Designing a nanobody against a DUF6881 domain-containing protein

The target is a DUF6881 domain-containing protein from Alphaproteobacteria: MPSLKLPTYFGLPWPEPDLPPGEPEWMYYEIDVSRDAVCRSIEVFPDGRIERNSIEIEERGGRDCPSLIDVALKDGFEGTEPREMSRADFEKLWLNGVDTPFWNVG

The starting nanobody, numbered sequentially rather than by an antibody scheme: EVQLVESGGGTVQPGGSLRLSCEVSGTISSHAIMGWDRQAPGKQRELVATISGGGIAFYADSVKGRFAISRDKDKNTVYLEMNNLKPEDTAVYYCDVLQLLDDYGGTESSWGQGTQVTVSS

In silico complex, binder last:
Amino acid sequence: MPSLKLPTYFGLPWPEPDLPPGEPEWMYYEIDVSRDAVCRSIEVFPDGRIERNSIEIEERGGRDCPSLIDVALKDGFEGTEPREMSRADFEKLWLNGVDTPFWNVG
Amino acid sequence: EVQLVESGGGTVQPGGSLRLSCEVSGTISSHAIMGWDRQAPGKQRELVATISGGGIAFYADSVKGRFAISRDKDKNTVYLEMNNLKPEDTAVYYCDVLQLLDDYGGTESSWGQGTQVTVSS
Repeated sequence: MPSLKLPTYFGLPWPEPDLPPGEPEWMYYEIDVSRDAVCRSIEVFPDGRIERNSIEIEERGGRDCPSLIDVALKDGFEGTEPREMSRADFEKLWLNGVDTPFWNVG
Repeated sequence: EVQLVESGGGTVQPGGSLRLSCEVSGTISSHAIMGWDRQAPGKQRELVATISGGGIAFYADSVKGRFAISRDKDKNTVYLEMNNLKPEDTAVYYCDVLQLLDDYGGTESSWGQGTQVTVSS
């Protein structure tokens, strides 16, 4: 019963009431259960900026990227309350995001 | 709850121009993404253009260089300037808005009833 079944596309708010400077207000994810991976991520900031990343974007830096997180999906999202979203909504956010790979930001 | 009303459709000759407007009533967050879809007879609805709260626009390949999306945050209005129109652009054009839900981390999409654009000689 308590096994977490993550939707393919979902969102999470920042988990604390106070948002530290520089952190996103909303986080959205695309996962692939067969690969135990986060494939794409979207972060929306208080100023309206949308940043995005993906396995493909990360691999432009020359390193293999099996997932955007370094733990299993169940561990990475343990204790969260994911809110399922449609693929269409995820794609709309994605299209308006700016590529922000880990290797290209400080 | 928001409501969307499209206007500016009509019939034009190939090569002509039209400007669509979408007026949104109700409260829209600064993070909302606004846009335009279209549906031609017998075809599936397709994305045309979107614009984020930060002003980043996206265009379908079929309209790049011919269409321009913009928004007026003061009037809760989004526009689609359509230039060099082709018969293939004939469709019902729908305004849409995607809102980010603060309380739940989810999203909500809303659409208008559409405005007809017909390009014929």

All structures and binding outcomes here are computed, not measured.

For binding to the target, is the nanobody with Leu101Val + Asp102Arg + Gly105Phe + Ser109Ala an upgrade or a downgrade? A predicted downgrade, so the starting design stays. In the binder's CDR3 loop, Phe105 gains contact with target Pro13 and Trp26, but position 101 loses its backbone hydrogen bond to target Trp26, and Ala109 lacks the hydroxyl that bonded to target Asp89. These losses may outweigh the added packing.

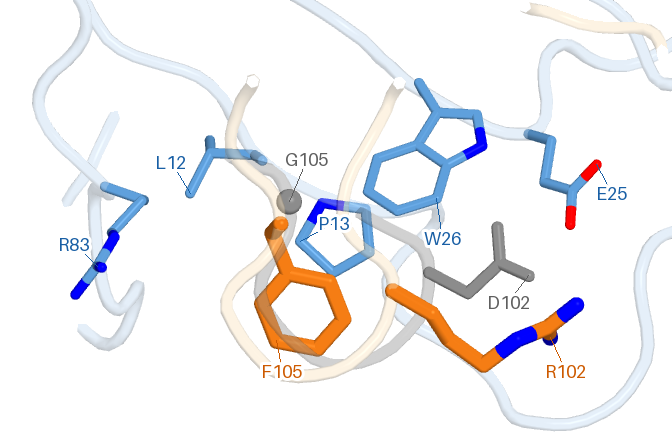
Gly105Phe and Asp102Arg near target Pro13, Glu25 and Trp26, with old side chains gray, new ones orange and target residues blue. Each close-up shows one of several predicted models, with close polar atoms joined by dashes; some don't hold up in repeat predictions, and the text doesn't count them.

True or false: Ile33Val + Gly54Ala weakens binding. False; predicted binding strengthens, making this the best design so far. In CDR1, the smaller Val33 keeps target Lys92 but lets go of target Ile50, Leu93 and Asn96. In CDR2, Ala54 now rests against target Gly48 and Arg49. Its added methyl may supply the gain, though neither substitution is tested alone.

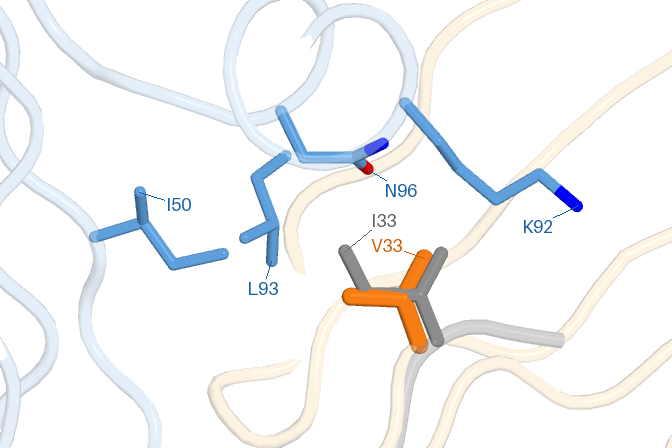
Ile33Val beside target Ile50, Lys92, Leu93 and Asn96.

What is the call on Ser52Lys + Asp102Ser: keep, cut or indifferent? Cut; predicted binding worsens sharply. No reliable bound arrangement emerges, so the new contacts are unknown. Binder Ser52 sits against target Asn96, whereas binder Asp102 only grazes target Trp26, which makes a long lysine crowding position 52 the likelier cause.

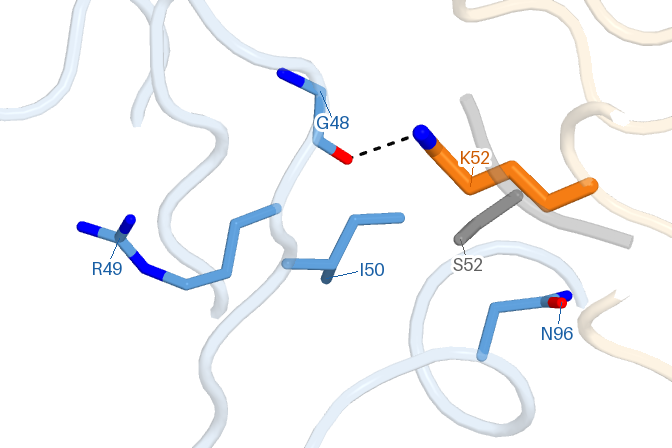
Ser52Lys with target Gly48, Arg49, Ile50 and Asn96.

Is Ser52Thr + Gly53Thr + Leu98Ile + Asp103Ser an upgrade or a downgrade? A computed downgrade, and it is dropped. Binder Thr52 still meets target Asn96, but Ile98 in CDR3, branching closer to the backbone than leucine, no longer reaches target Leu93. Binder His31, Val33 and Ala54 also lose packing, suggesting a generally looser fit.

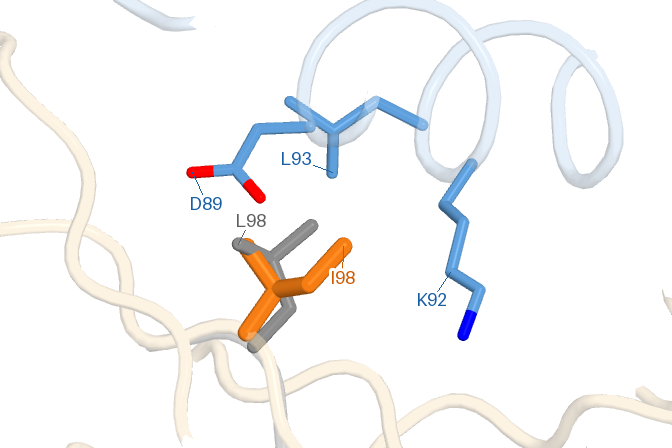
Leu98Ile beside target Asp89, Lys92 and Leu93.

True or false: Gly53Ala + Leu100Ile + Tyr104Asp makes a weaker binder. False; it is predicted to be stronger and becomes the best design so far. Binder Asp104 keeps tyrosine's contact with target Arg83 and adds a salt bridge. Binder Ile100 trades target Leu93 for Tyr28 while staying on the target's strand residues Trp26 and Val44. A backbone hydrogen bond forms between binder Gly105 and target Tyr28 as the one from binder Leu101 disappears. Both charge pairing and a reseated loop may help.

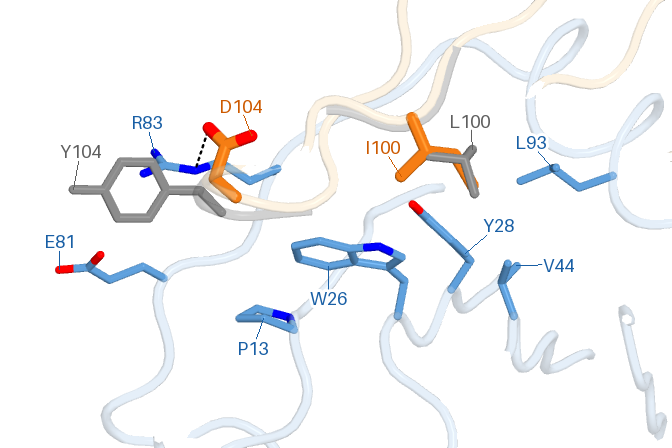
Leu100Ile and Tyr104Asp with target Trp26, Tyr28, Val44, Arg83 and Leu93.

Keep, cut or indifferent: Asp104Tyr + Gly105Trp? Cut; modelled binding worsens. Binder Trp105 spreads across target Leu12, Pro13, Trp26, Glu81 and Arg83 and bonds to the Glu81 backbone. However, the salt bridge to target Arg83 and the backbone bond to target Tyr28 both vanish, and the broader contact apparently does not compensate.

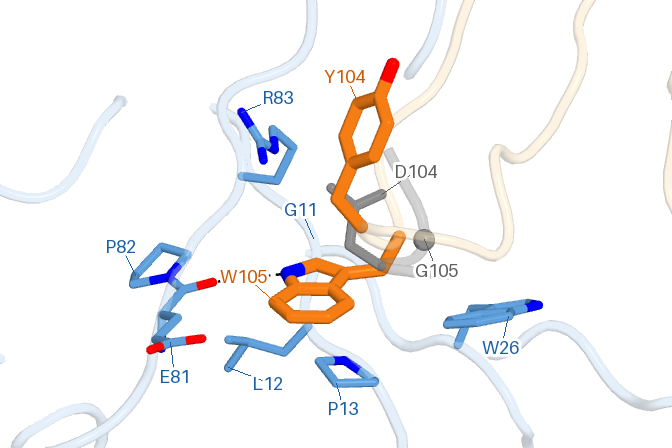
Gly105Trp and Asp104Tyr near target Pro13, Trp26, Glu81 and Arg83.

Is Ser52Asn + Asp102Tyr + Asp104Glu an upgrade or a downgrade? A large predicted downgrade, so none is kept. Binder Tyr102 gains packing against target Trp26, but Asn52 only brushes target Asn96, where serine sat closely. Binder Glu104 makes a backbone hydrogen bond with target Arg83 yet loses the salt bridge despite keeping its charge. The longer side chains at 52 and 104 may fit less well.

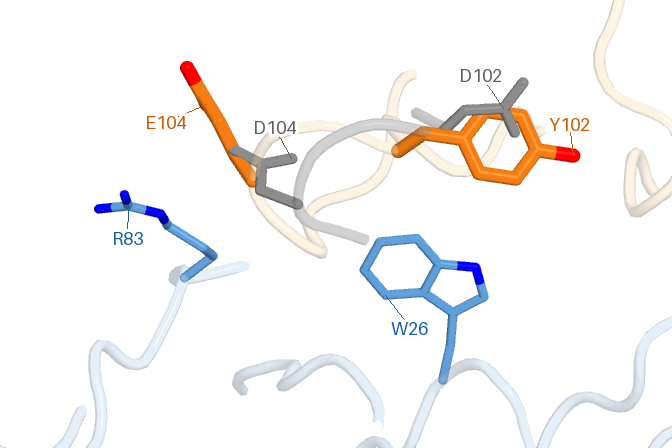
Asp104Glu and Asp102Tyr with target Trp26 and Arg83.

True or false: Leu98Arg + Thr107Glu weakens binding. True; it is predicted to be far weaker and is discarded. No dependable complex is available to explain why. Both original residues touch Asp89 on the target's helix, so glutamate could replace a hydrogen bond with repulsion, while arginine could bring positive charge close to target Lys92.

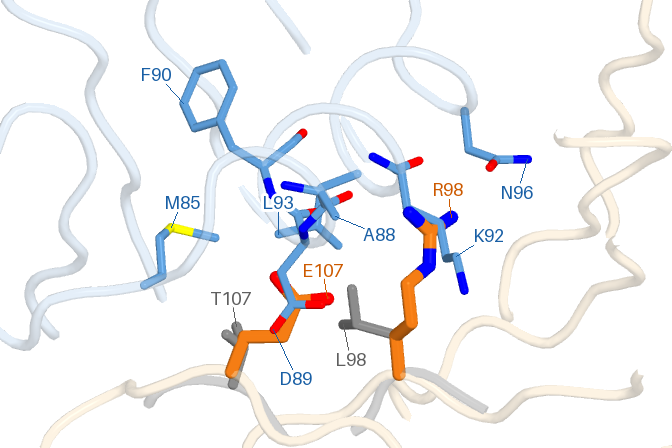
Thr107Glu and Leu98Arg laid onto the earlier design's pose, near target Met85, Asp89, Lys92 and Leu93.

What is the call on Ala54Pro + Gly105Asn: keep, cut or indifferent? Cut; computed binding falls. Binder Pro54 lies against target Gly48 and Arg49, and Asn105 reaches target Pro13 and Trp26. But the backbone bond to target Tyr28 goes, as does binder Thr107's contact with target Met85. Glycine at 105 may allow a loop shape that larger residues disturb.

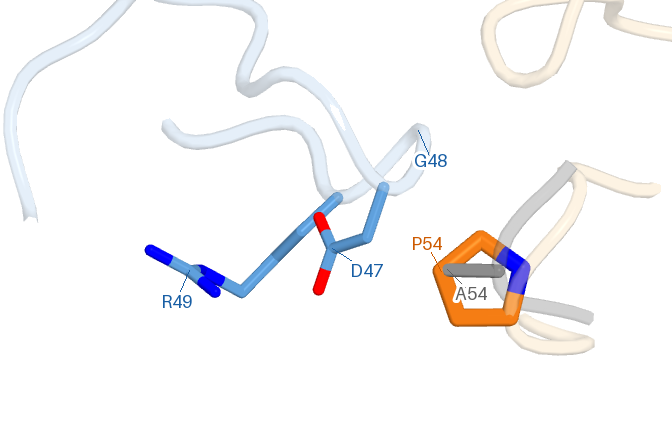
Ala54Pro beside target Asp47, Gly48 and Arg49.

Is Leu98Tyr + Ile100Met an upgrade or a downgrade? A steep predicted downgrade, and it is set aside. The binder cannot be placed with confidence, so any explanation is tentative. Its Leu98 and Ile100 cover a hydrophobic patch including target Leu93, Trp26, Tyr28 and Val44, which may not accommodate a bulky ring alongside a longer methionine.

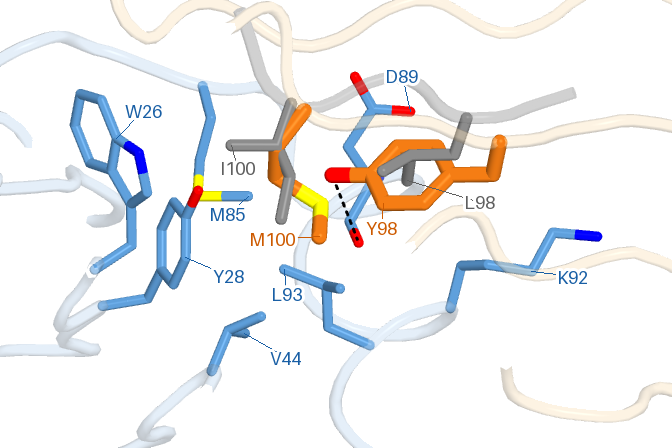
Leu98Tyr and Ile100Met with target Trp26, Tyr28, Val44 and Leu93.

True or false: Ile56Thr + Leu101Tyr + Asp102Glu + Ser109Thr makes a weaker binder. False; modelled binding improves, and this is now the best design so far. The contacts do not readily explain it. Binder Thr109 preserves the hydrogen bond to target Asp89, and positions 101 and 102 still only skim target Trp26. Binder Ala54 regains target Gly48, but position 56 loses a backbone bond to target Asn96, and binder Ile100 slips off target Tyr28.

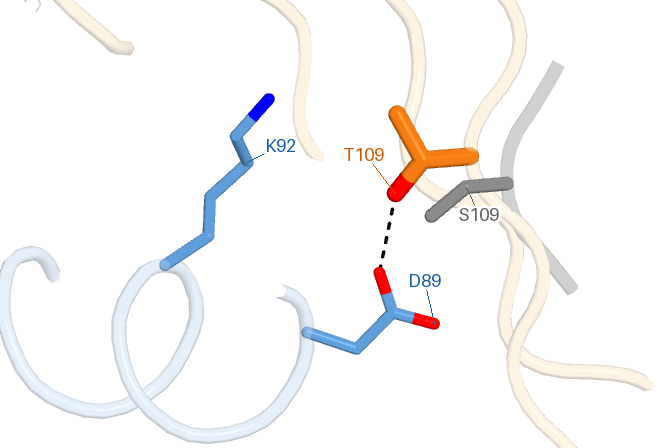
Ser109Thr beside target Asp89 and Lys92.

Keep, cut or indifferent: Ser30Arg + His31Ile? Keep; predicted binding improves, giving a new best design so far. Binder His31 had hydrogen-bonded to target Glu25 and the Phe45 backbone, while binder Ser30 made no lasting contact. Now Ile31 is the idle one, and Arg30 forms a salt bridge with target Glu25, lies against Trp26 and bonds to the target backbone at Phe45 and Pro46. Arginine's reach and charge seem to take over and extend histidine's role.

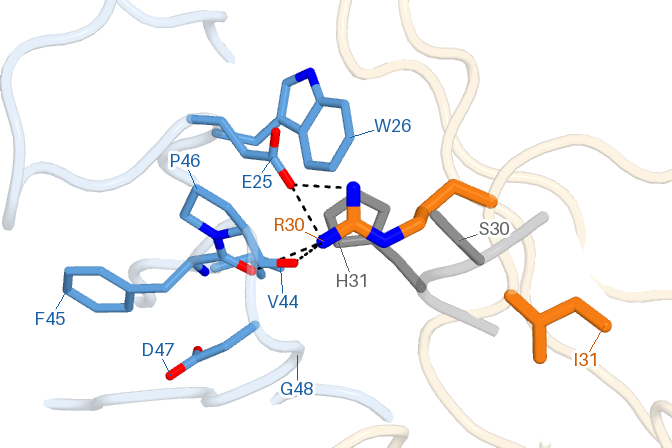
His31Ile and Ser30Arg near target Glu25, Trp26, Phe45 and Pro46.

Is Ala54Asp + Leu98His an upgrade or a downgrade? A modelled downgrade, so neither is retained. Position 54 still meets target Gly48 and Arg49, and position 98 still meets target Asp89, Lys92 and Leu93, so contacts alone give no reason. Burying more polar groups without new hydrogen bonds or salt bridges may be the cost.

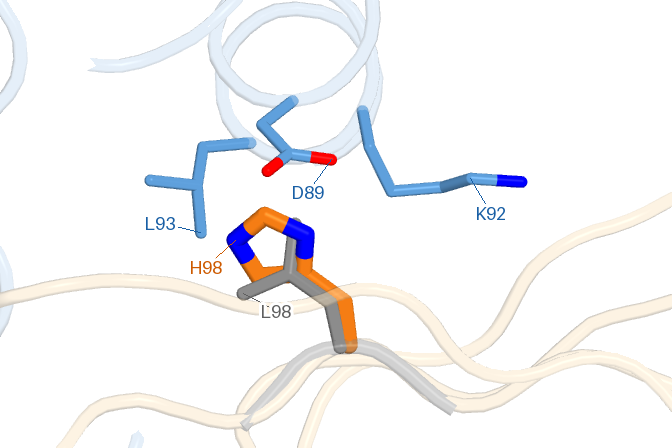
Leu98His beside target Asp89, Lys92 and Leu93.

True or false: Phe58Tyr + Asp104Asn weakens binding. False; predicted binding barely shifts, and the best design so far stands. Either ring at binder position 58 rests on target Leu95. Binder Asn104 stays against target Arg83 without the salt bridge, suggesting that the charge is dispensable, unless Tyr58 offsets its loss.

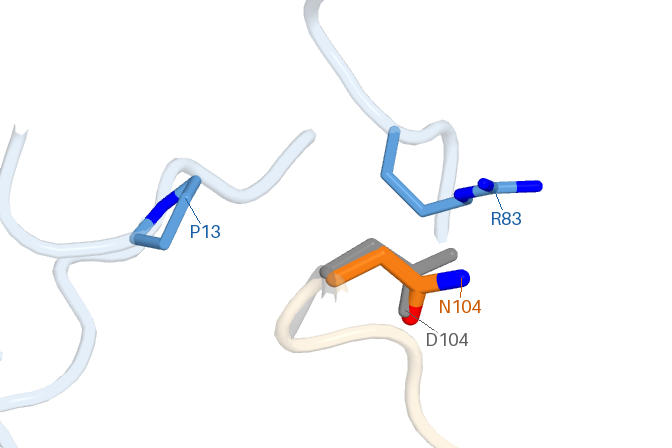
Asp104Asn with target Pro13 and Arg83.

What is the call on Thr107His + Thr109Arg: keep, cut or indifferent? Cut; computed binding is much worse. Binder His107 hydrogen-bonds to target Tyr28 instead of Asp89. Binder Arg109 forms a salt bridge with that aspartate but approaches the like charge of target Lys92. Although binder Asp37 gains a salt bridge to that lysine, binder Asp104 leaves target Arg83. Repulsion and a displaced CDR3 plausibly outweigh the new pairings.

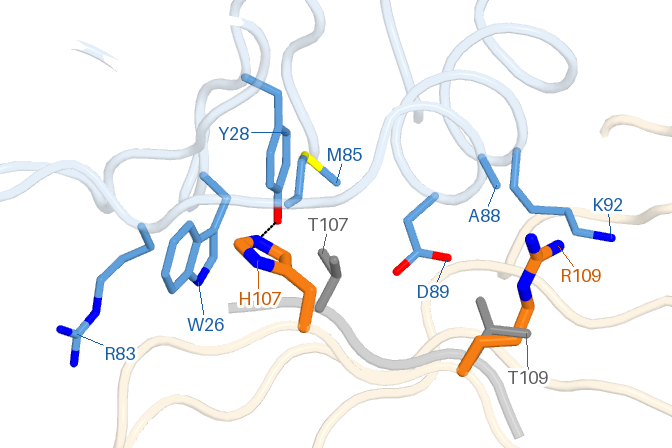
Thr107His and Thr109Arg near target Tyr28, Met85, Asp89 and Lys92.

Is Ile51Arg + Leu98Ile + Ile100Gly + Thr109Arg an upgrade or a downgrade? A large predicted downgrade, and it is dropped. Binder Arg51 adds a backbone bond to target Asn96, but binder Gly100 has no side chain to cover target Trp26, Tyr28 and Val44. Binder Ile98 again misses target Leu93, and Arg109 again pairs with target Asp89 close to Lys92. Lost hydrophobic packing and repulsion may both contribute.

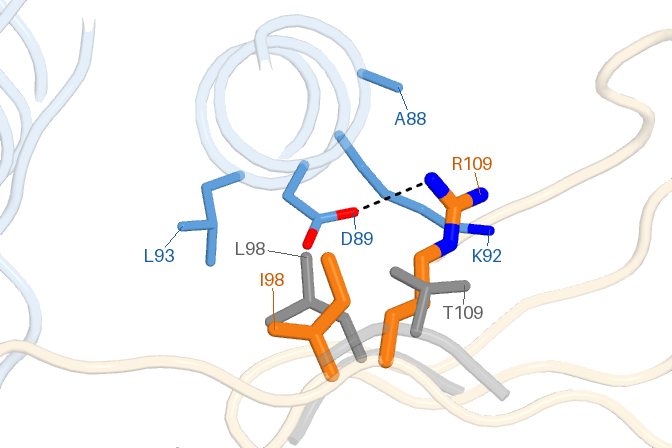
Leu98Ile and Thr109Arg with target Ala88, Asp89, Lys92 and Leu93.

The best design overall carries Ser30Arg + His31Ile + Ile33Val + Gly53Ala + Gly54Ala + Ile56Thr + Leu100Ile + Leu101Tyr + Asp102Glu + Tyr104Asp + Ser109Thr. It is predicted to bind far better than the starting nanobody, with a confidently modelled interface.

Its sequence: EVQLVESGGGTVQPGGSLRLSCEVSGTISRIAVMGWDRQAPGKQRELVATISAAGTAFYADSVKGRFAISRDKDKNTVYLEMNNLKPEDTAVYYCDVLQIYEDDGGTETSWGQGTQVTVSS

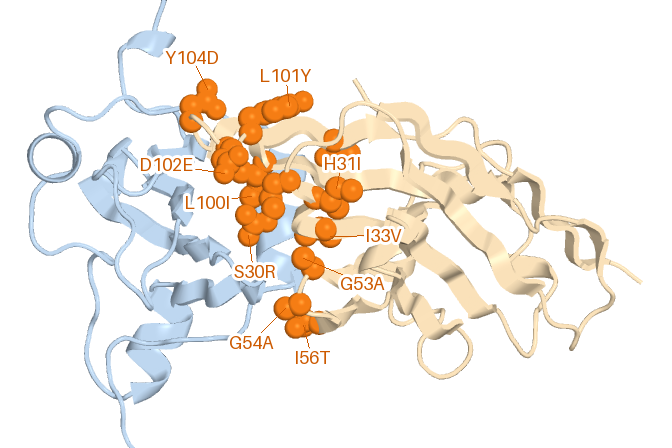
The whole final complex, with the target pale blue, the binder pale orange and side chains that differ from the start as orange spheres.

Because substitutions come in groups, the preferences at single positions are inferences. The predictions favor a binder with an aliphatic center: Leu98 against the target's helix at Asp89, Lys92 and Leu93, and Ile100 against target Trp26, Tyr28 and Val44. Around it, they favor small hydroxyl side chains at binder 107 and 109 for target Asp89, arginine at 30 for target Glu25 and the nearby backbone, aspartate or asparagine at 104 for target Arg83, and glycine at 105 for the backbone bond to target Tyr28. Small residues suit binder 52 and 54, and an aromatic ring at 58 covers target Leu95. Binder Asp96 pairs with target Lys92 and binder Thr50 bonds to target Asn96, though neither is varied.

The predictions disfavor designs that replace binder Leu98, strip the side chain from 100, enlarge 52 or 105, or put charged residues beside the target's Asp89 and Lys92 at 98, 107 or 109. Extra packing or a new salt bridge is no guarantee of better predicted binding when it disturbs contacts already in place.